# Substitutions in a minibinder against flagellar FliJ

The target is FliJ from Betaproteobacteria, a component of the flagellar protein export machinery.

Target sequence: MNDTVVARPCWTVLTKKAEDKIALIQNELVQARSRLESLRTSEQRVQKMYDEYREGLIRGDAQSLGMRETMNQRQFMSQLLTLMQRIKTDIMYTENAIIGIKERLMLAERERIKMQTLADQNAQAVQREENKKDQRRMDALGVMQFNLKPQA

Starting minibinder, 89 residues: GRRERRRRLRRERREIRAFMRFIRGKIRKDERQLAELEAEAAADGNPGSEEAQERNKKRQEAQIFLRFFQQQYAQLAQQLADIEAQLAA

Predicted starting complex, target first:
Amino acid sequence: MNDTVVARPCWTVLTKKAEDKIALIQNELVQARSRLESLRTSEQRVQKMYDEYREGLIRGDAQSLGMRETMNQRQFMSQLLTLMQRIKTDIMYTENAIIGIKERLMLAERERIKMQTLADQNAQAVQREENKKDQRRMDALGVMQFNLKPQA
Amino acid sequence: GRRERRRRLRRERREIRAFMRFIRGKIRKDERQLAELEAEAAADGNPGSEEAQERNKKRQEAQIFLRFFQQQYAQLAQQLADIEAQLAA
């Protein structure tokens, strides 16, 4: 019937949808940041294991080691370096994903602000129409009262 | 000759078994840590807390290394099986 009646529920739904979208993207960002921190700590742990294993080879094991034991130890150290490279690659991919998530969050916040601005403009328009209706009602009541009062 | 080849294979078998024990120790340590972290998570009723997030980070770290050590163990087990087949022939 009137734009006033229909428009208010519509803007509330759109605003809620924009807010829900932002919450989902924020959860994605939290999860990505947690993964990045875990990967950076894992990188440090791999580096420590590599250094500790290399120091163990130097310090005291050479005389007790056969040729095959040395090859297995070199193979293990090579696999630690491979793990390190996979972790560094995952860090890079996660950093890039965070950039993309931040971009999506910025766009979603701009859309929420647009929807909130439109909702606020509609609320102001509704209030102005209600004020006009109240003024016309008060004017009509004043005219009716004036017409009922006898002129001396 | 044949005798020298068999001595080399027996030495290699011994060395791989020793390294597999080292890797198995790392696996057991990481499995214990994961079990402890899961027990702490089950006792904590606040899954959104910073403590829960910290436990999740530690779980992810331990899972990375557990998978790595399990892969190393599997490769060594295959090498051991190859050597045992050569010694049986």

The site lies along FliJ's helices, where hydrophobic Val46, Met49, Phe76, Leu80 and Leu83 are bordered by polar and charged residues such as Glu37, Arg45, Arg68, Asn72 and Gln79. The binder faces it with two helices.

All structures and binding effects described here are computed predictions, not laboratory measurements. Each variant is made from, and compared with, the current lead, initially the starting design. Substitutions are always in the binder.

## 1. Lysine 57 to methionine

In the computational screen, lysine 57 to methionine is predicted to leave binding about unchanged. On helix 2, Lys57 forms a salt bridge with target Glu37. Methionine gives this up but rests against target Glu37 and Ser38, keeping a backbone hydrogen bond to the latter. The charge pair appears dispensable, and the lead stays as it is.

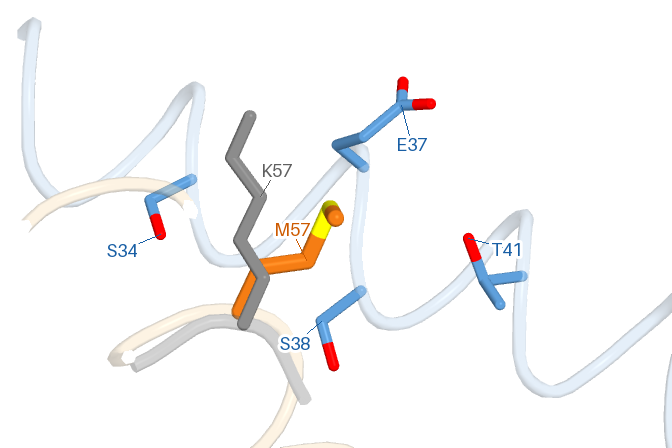
Lysine 57 (gray) to methionine (orange), with target Ser34, Glu37, Ser38 and Thr41 in blue. The close-ups each come from a single predicted structure, whose polar contacts are dashed; the text goes by what most predictions agree on, which may be fewer bonds.

## 2. Phenylalanine 68 to serine

Modeling suggests that phenylalanine 68 to serine greatly loosens binding. Phe68, on helix 2, lies against target Phe76, Gln79, Leu80 and Leu83. With serine, the binder cannot be placed reliably, probably because a small polar group cannot cover this largely hydrophobic patch. Phe68 stays.

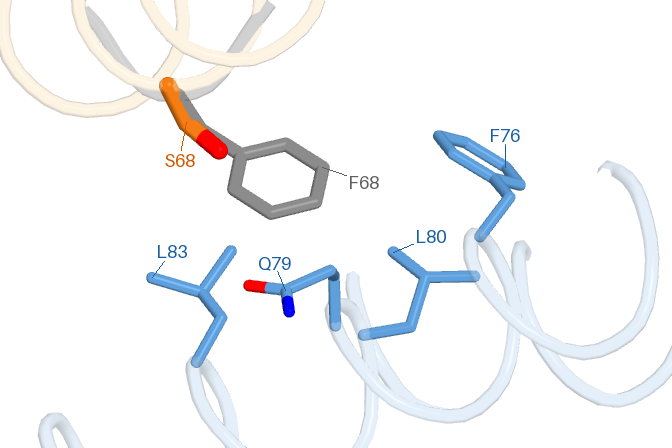
Phenylalanine 68 to serine, overlaid on the lead's pose beside target Phe76, Gln79, Leu80 and Leu83.

## 3. Glutamine 72 to histidine

With glutamine 72 changed to histidine, the binder is expected to engage FliJ about as tightly as the current lead does. Gln72, on helix 2, touches target Phe76 and Gln79. Histidine keeps the Phe76 contact, reaches target Gln75 and hydrogen-bonds to target Gln79, while binder Lys57 loses its salt bridge. The changes may offset one another, and histidine is not adopted.

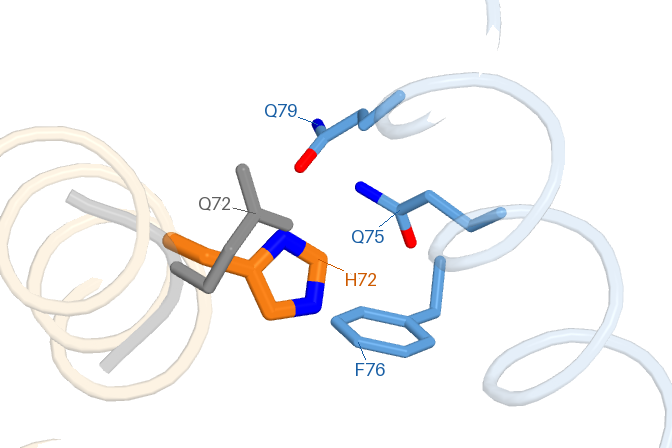
Glutamine 72 to histidine, with target Gln75, Phe76 and Gln79.

## 4. Phenylalanine 69 to isoleucine

The computed effect of phenylalanine 69 to isoleucine is strongly unfavorable. Phe69, on helix 2, sits against target Met49, whereas the variant has no dependable bound arrangement. Isoleucine is also hydrophobic, so the ring's reach or flat shape may be what matters. The lead keeps Phe69.

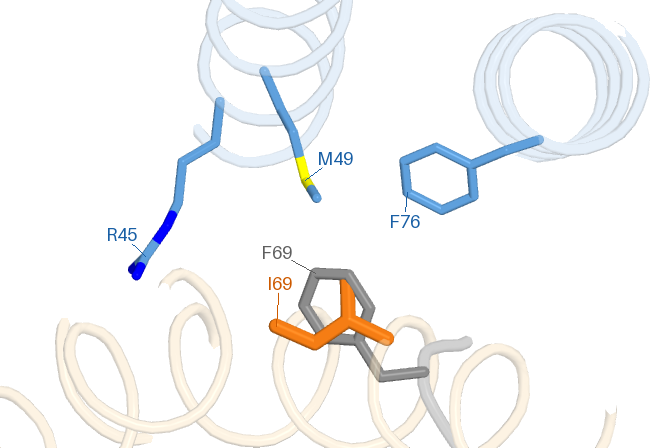
Phenylalanine 69 to isoleucine, with target Arg45, Met49 and Phe76.

## 5. Phenylalanine 68 to histidine

Phenylalanine 68 to histidine is predicted to weaken binding sharply. The contacts with target Phe76, Gln79, Leu80 and Leu83 give way to an uncertain placement. Histidine offers a ring, but a smaller, more polar one that plausibly suits the leucines poorly. It is set aside.

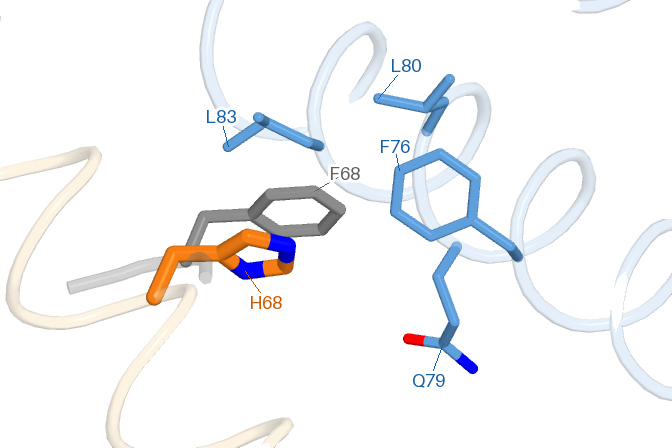
Phenylalanine 68 to histidine, overlaid on the lead's pose beside target Phe76, Gln79, Leu80 and Leu83.

## 6. Phenylalanine 68 to tyrosine

Modeling indicates that phenylalanine 68 to tyrosine loosens binding severely. Tyrosine retains the ring that meets target Phe76, Leu80 and Leu83, yet no convincing complex emerges. Its added hydroxyl may lack room or be costly to bury. The lead is unchanged.

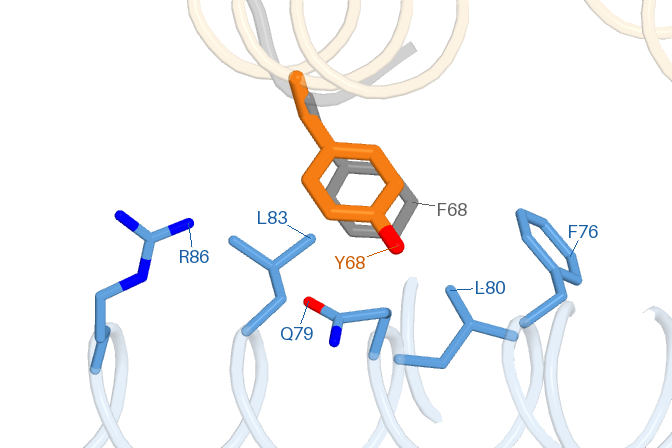
Phenylalanine 68 to tyrosine, overlaid on the lead's pose beside target Phe76, Gln79, Leu80, Leu83 and Arg86.

## 7. Glutamine 72 to valine

With glutamine 72 changed to valine, the binder is predicted to engage FliJ more tightly than the current lead does. Valine drops the contact with target Gln79 but stays against target Phe76, whose ring may favor a compact nonpolar neighbor. Elsewhere, binder Ile16 meets target Arg68 and binder Gln75 hydrogen-bonds to target Gln79, while binder Phe19 leaves target Tyr53. This variant becomes the current lead.

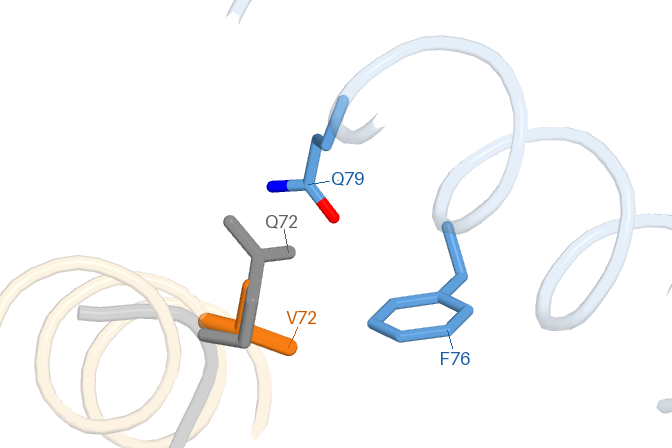
Glutamine 72 to valine, with target Phe76 and Gln79.

## 8. Phenylalanine 65 to tryptophan

For phenylalanine 65 to tryptophan, the predicted effect is highly unfavorable. Phe65, on helix 2, nestles among target Ser42, Arg45, Val46, Met49 and Leu83. The variant cannot be positioned with confidence, suggesting that the larger ring system does not fit this space. Phe65 is retained.

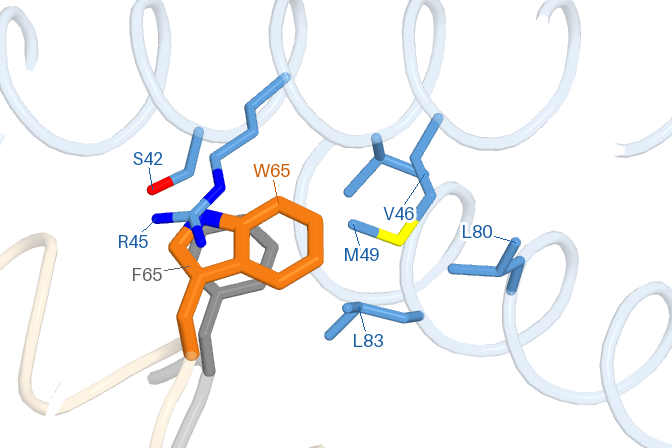
Phenylalanine 65 to tryptophan, with target Ser42, Arg45, Val46, Met49, Leu80 and Leu83.

## 9. Glutamate 12 to aspartate, isoleucine 64 to methionine, phenylalanine 65 to arginine

Together, these substitutions are predicted to weaken binding greatly. In the current lead, Glu12 on helix 1 forms a salt bridge with target Arg68, Ile64 on helix 2 grazes target Leu39, Ser42 and Leu83, and Phe65 fills its niche. The variant has no reliable placement and is dropped. Arginine would bring a positive charge near target Arg45 and hydrophobic Val46, but its effect cannot be separated from the others.

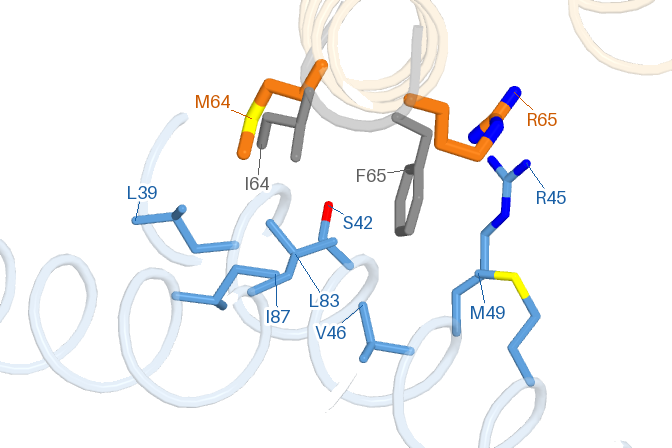
Phenylalanine 65 to arginine and isoleucine 64 to methionine, overlaid on the lead's pose near target Leu39, Arg45, Val46 and Leu83.

## 10. Isoleucine 16 to valine

The modeled complex suggests that isoleucine 16 to valine makes little difference to binding. Ile16, on helix 1, leans on target Arg68, while the shorter valine only brushes target Asn72. Binder Glu12 also loses its salbridge-forming contact with Arg68, so neither interaction seems essential. The lead keeps isoleucine.

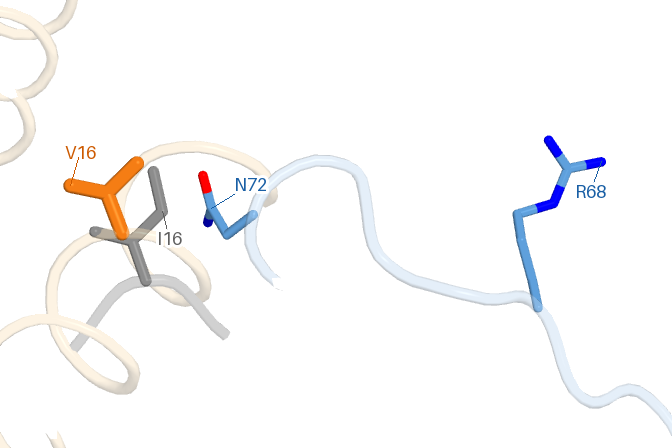
Isoleucine 16 to valine, with target Arg68 and Asn72.

## 11. Phenylalanine 68 to histidine, alongside Val72

With phenylalanine 68 changed to histidine, the binder is expected to engage FliJ far less tightly than the current lead does. Once more, no trustworthy arrangement replaces the packing against target Phe76, Gln79, Leu80 and Leu83. Val72 evidently does not compensate, and Phe68 stays.

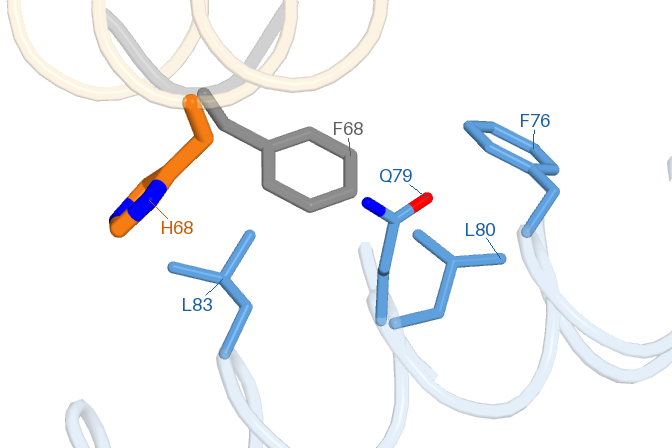
Phenylalanine 68 to histidine, overlaid on the Val72 lead's pose beside target Phe76, Gln79, Leu80 and Leu83.

## 12. Isoleucine 16 to threonine

The computed effect of isoleucine 16 to threonine is favorable. Where isoleucine rests on target Arg68, threonine only skims Arg68 and Asn72, so its own contacts do not explain the gain. The benefit may be indirect: binder Gln79 now lies against target Arg68 and moves its hydrogen bond from target Gln75 to Asn72, although binder Lys57 loses its backbone bond to target Ser38. Thr16 joins Val72 in the current lead.

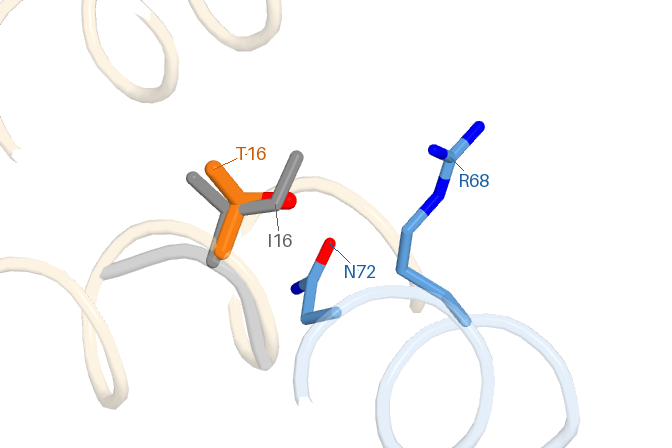
Isoleucine 16 to threonine, with target Arg68 and Asn72.

## 13. Valine 72 to alanine

In the screen, valine 72 to alanine is predicted to weaken binding. Valine sits against target Phe76, which alanine scarcely reaches, and binder Gln79 loses its contact with target Arg68. New hydrogen bonds, from binder Thr16 to target Asn72 and between the Gln75 residues of both chains, apparently cannot repay the lost packing. Val72 is kept.

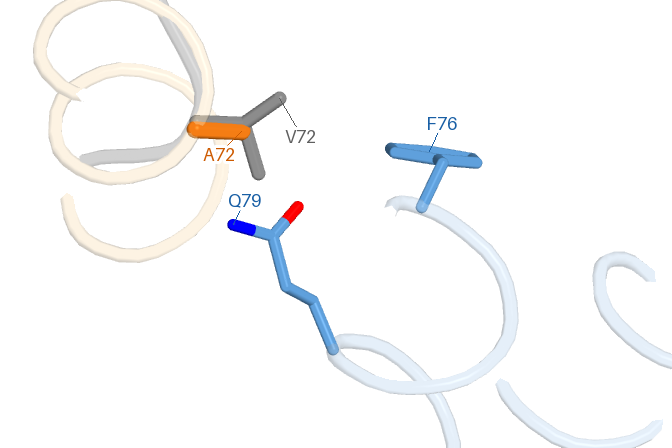
Valine 72 to alanine, with target Phe76 and Gln79.

## 14. Phenylalanine 19 to lysine, glutamate 61 to valine, phenylalanine 68 to tyrosine

The modeled complex suggests that this combination greatly loosens binding. On helix 1, position 19 trades target Phe76 for Gln75, and on helix 2, position 61 moves from target Ser38 and Thr41 to Thr41 and Ser42. Tyr68 hydrogen-bonds to target Gln79 but leaves Phe76 and Leu80 for Thr82 and Arg86.

The whole binder shifts, so these new contacts come at the expense of the original fit. Tyrosine is already unfavorable alone in variant 6, though the other substitutions may contribute. None is carried forward.

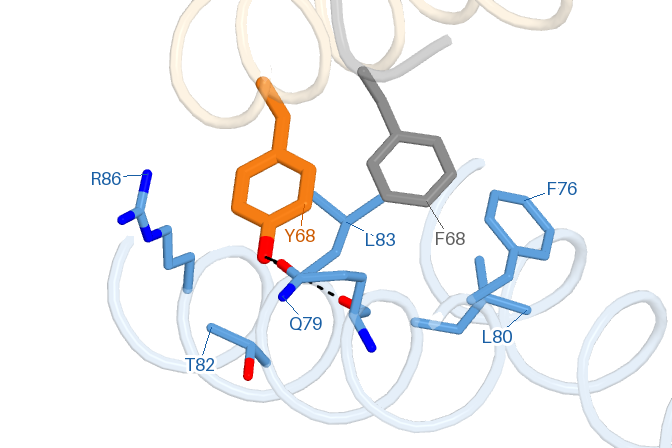
Phenylalanine 68 to tyrosine, with target Phe76, Gln79, Leu80, Thr82, Leu83 and Arg86.

## 15. Phenylalanine 65 to valine, phenylalanine 68 to tyrosine, valine 72 to isoleucine

The binder bearing these substitutions is predicted to hold FliJ far less tightly than the current lead does. Val65 keeps target Ser42 and Arg45 but loses Val46, Met49 and Leu83. The binder slides, with Tyr68 reaching target Ile87 and hydrogen-bonding to Asp90, and Ile72 meeting target Leu83 instead of Phe76. Disrupted hydrophobic anchoring is a likely cause, though each substitution's share is unknown. The lead stands.

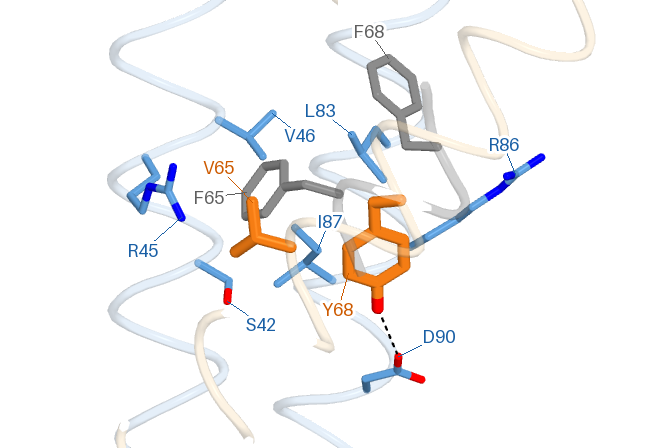
Phenylalanine 68 to tyrosine and phenylalanine 65 to valine, with target Ser42, Arg45, Leu83, Ile87 and Asp90.

## 16. Glutamine 79 to leucine

The predicted effect of glutamine 79 to leucine is strongly unfavorable. Binder Gln79, on helix 2, touches target Arg68 and hydrogen-bonds to target Asn72. Leucine preserves the Arg68 contact, but its side chain cannot hydrogen-bond, which suggests that this polar part of FliJ needs a polar partner. Binder Lys57 regains its backbone bond to target Ser38, apparently to little avail. Glutamine stays.

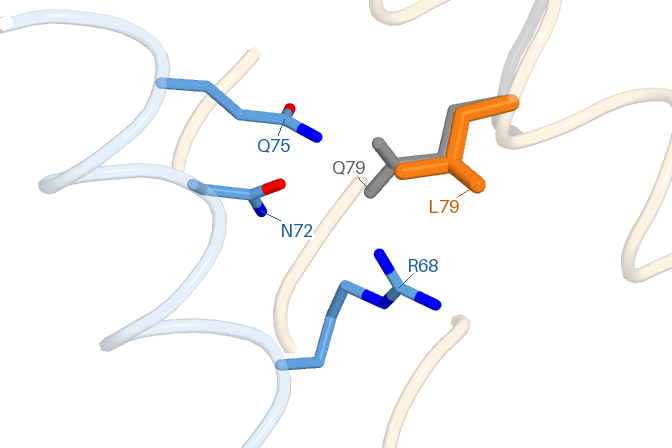
Glutamine 79 to leucine, with target Arg68, Asn72 and Gln75.

## 17. Glutamine 53 to serine

Glutamine 53 to serine is predicted to leave binding essentially unchanged. Gln53, on helix 2, only grazes target Val30 and Ser34, and serine makes no consistent contact. There seems to be little to lose by shortening this side chain, and the lead remains the same.

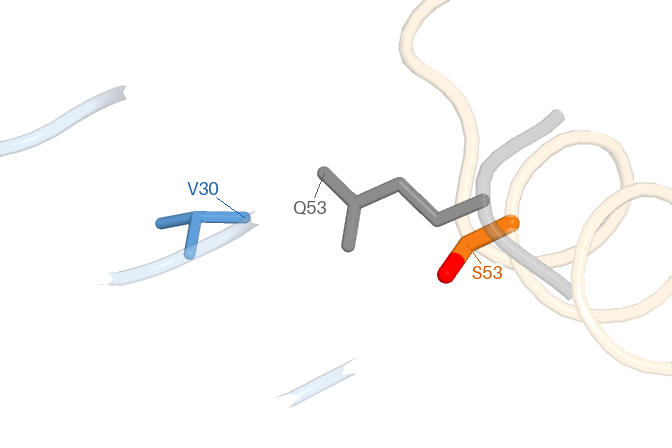
Glutamine 53 to serine, with target Val30.

## 18. Phenylalanine 22 to leucine, glutamine 53 to leucine, valine 72 to serine

The modeled complex suggests that these substitutions together tighten binding. On helix 1, Leu22 gives up phenylalanine's contact with target Tyr53. Leu53 gains a hydrophobic contact with target Val30, and Ser72 stays against target Phe76 while hydrogen-bonding to target Gln79, which the side chains of valine and alanine cannot do.

Elsewhere, binder Phe19 reaches target Gln73, and binder Gln79 leaves target Arg68 and Asn72 to hydrogen-bond with target Gln75. Several of these changes could help, but no substitution can be credited alone. All three enter the current lead.

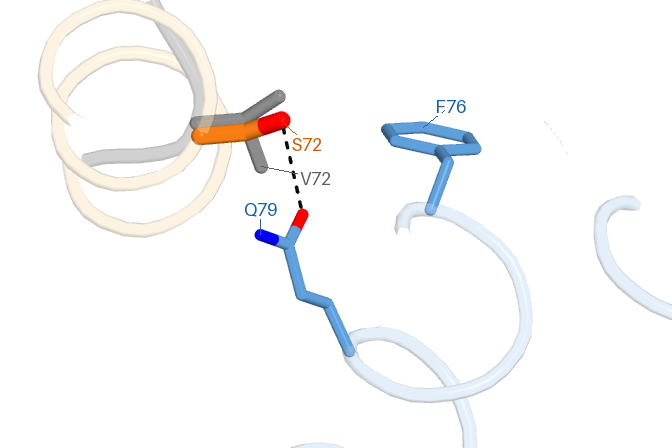
Valine 72 to serine, with target Phe76 and Gln79.

## The resulting design

Variant 18 is the best design overall and is predicted to bind far better than the start. It differs from the start at Thr16, Leu22, Leu53 and Ser72.

Final sequence: GRRERRRRLRRERRETRAFMRLIRGKIRKDERQLAELEAEAAADGNPGSEEALERNKKRQEAQIFLRFFQQSYAQLAQQLADIEAQLAA

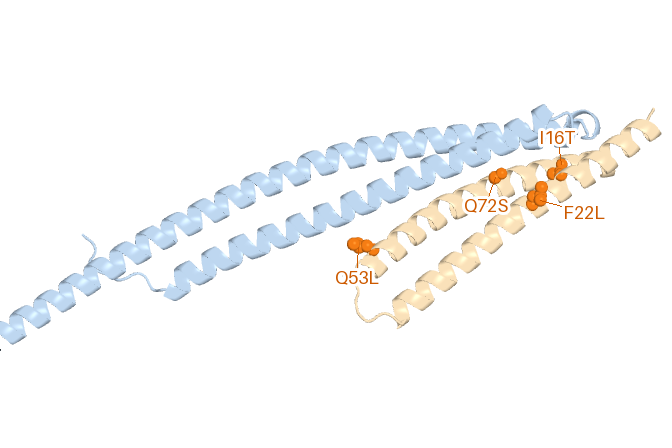
The final complex, with FliJ in pale blue, the binder in pale orange and the side chains that differ from the start as orange spheres.

## What FliJ wants from a binder

The predictions favor a core of phenylalanines on binder helix 2: Phe65 among target Val46, Met49 and Leu83, Phe68 against target Phe76, Leu80 and Leu83, and Phe69 on target Met49 and Phe76. From helix 1, binder Phe19 and Ile23 also cover target Phe76, though neither is varied alone.

Around this core, they favor a hydrogen-bonding glutamine at binder position 79 and threonine over isoleucine at 16. Position 72 does best with a compact side chain that still reaches target Phe76: valine, or serine in combination with Leu22 and Leu53. The salt bridges from binder Glu12 and Lys57 appear less important.

The predictions argue against alanine at 72, leucine at 79 and, above all, replacing the core phenylalanines, where even conservative choices such as tryptophan at 65, tyrosine at 68 or isoleucine at 69 carry a large computed cost.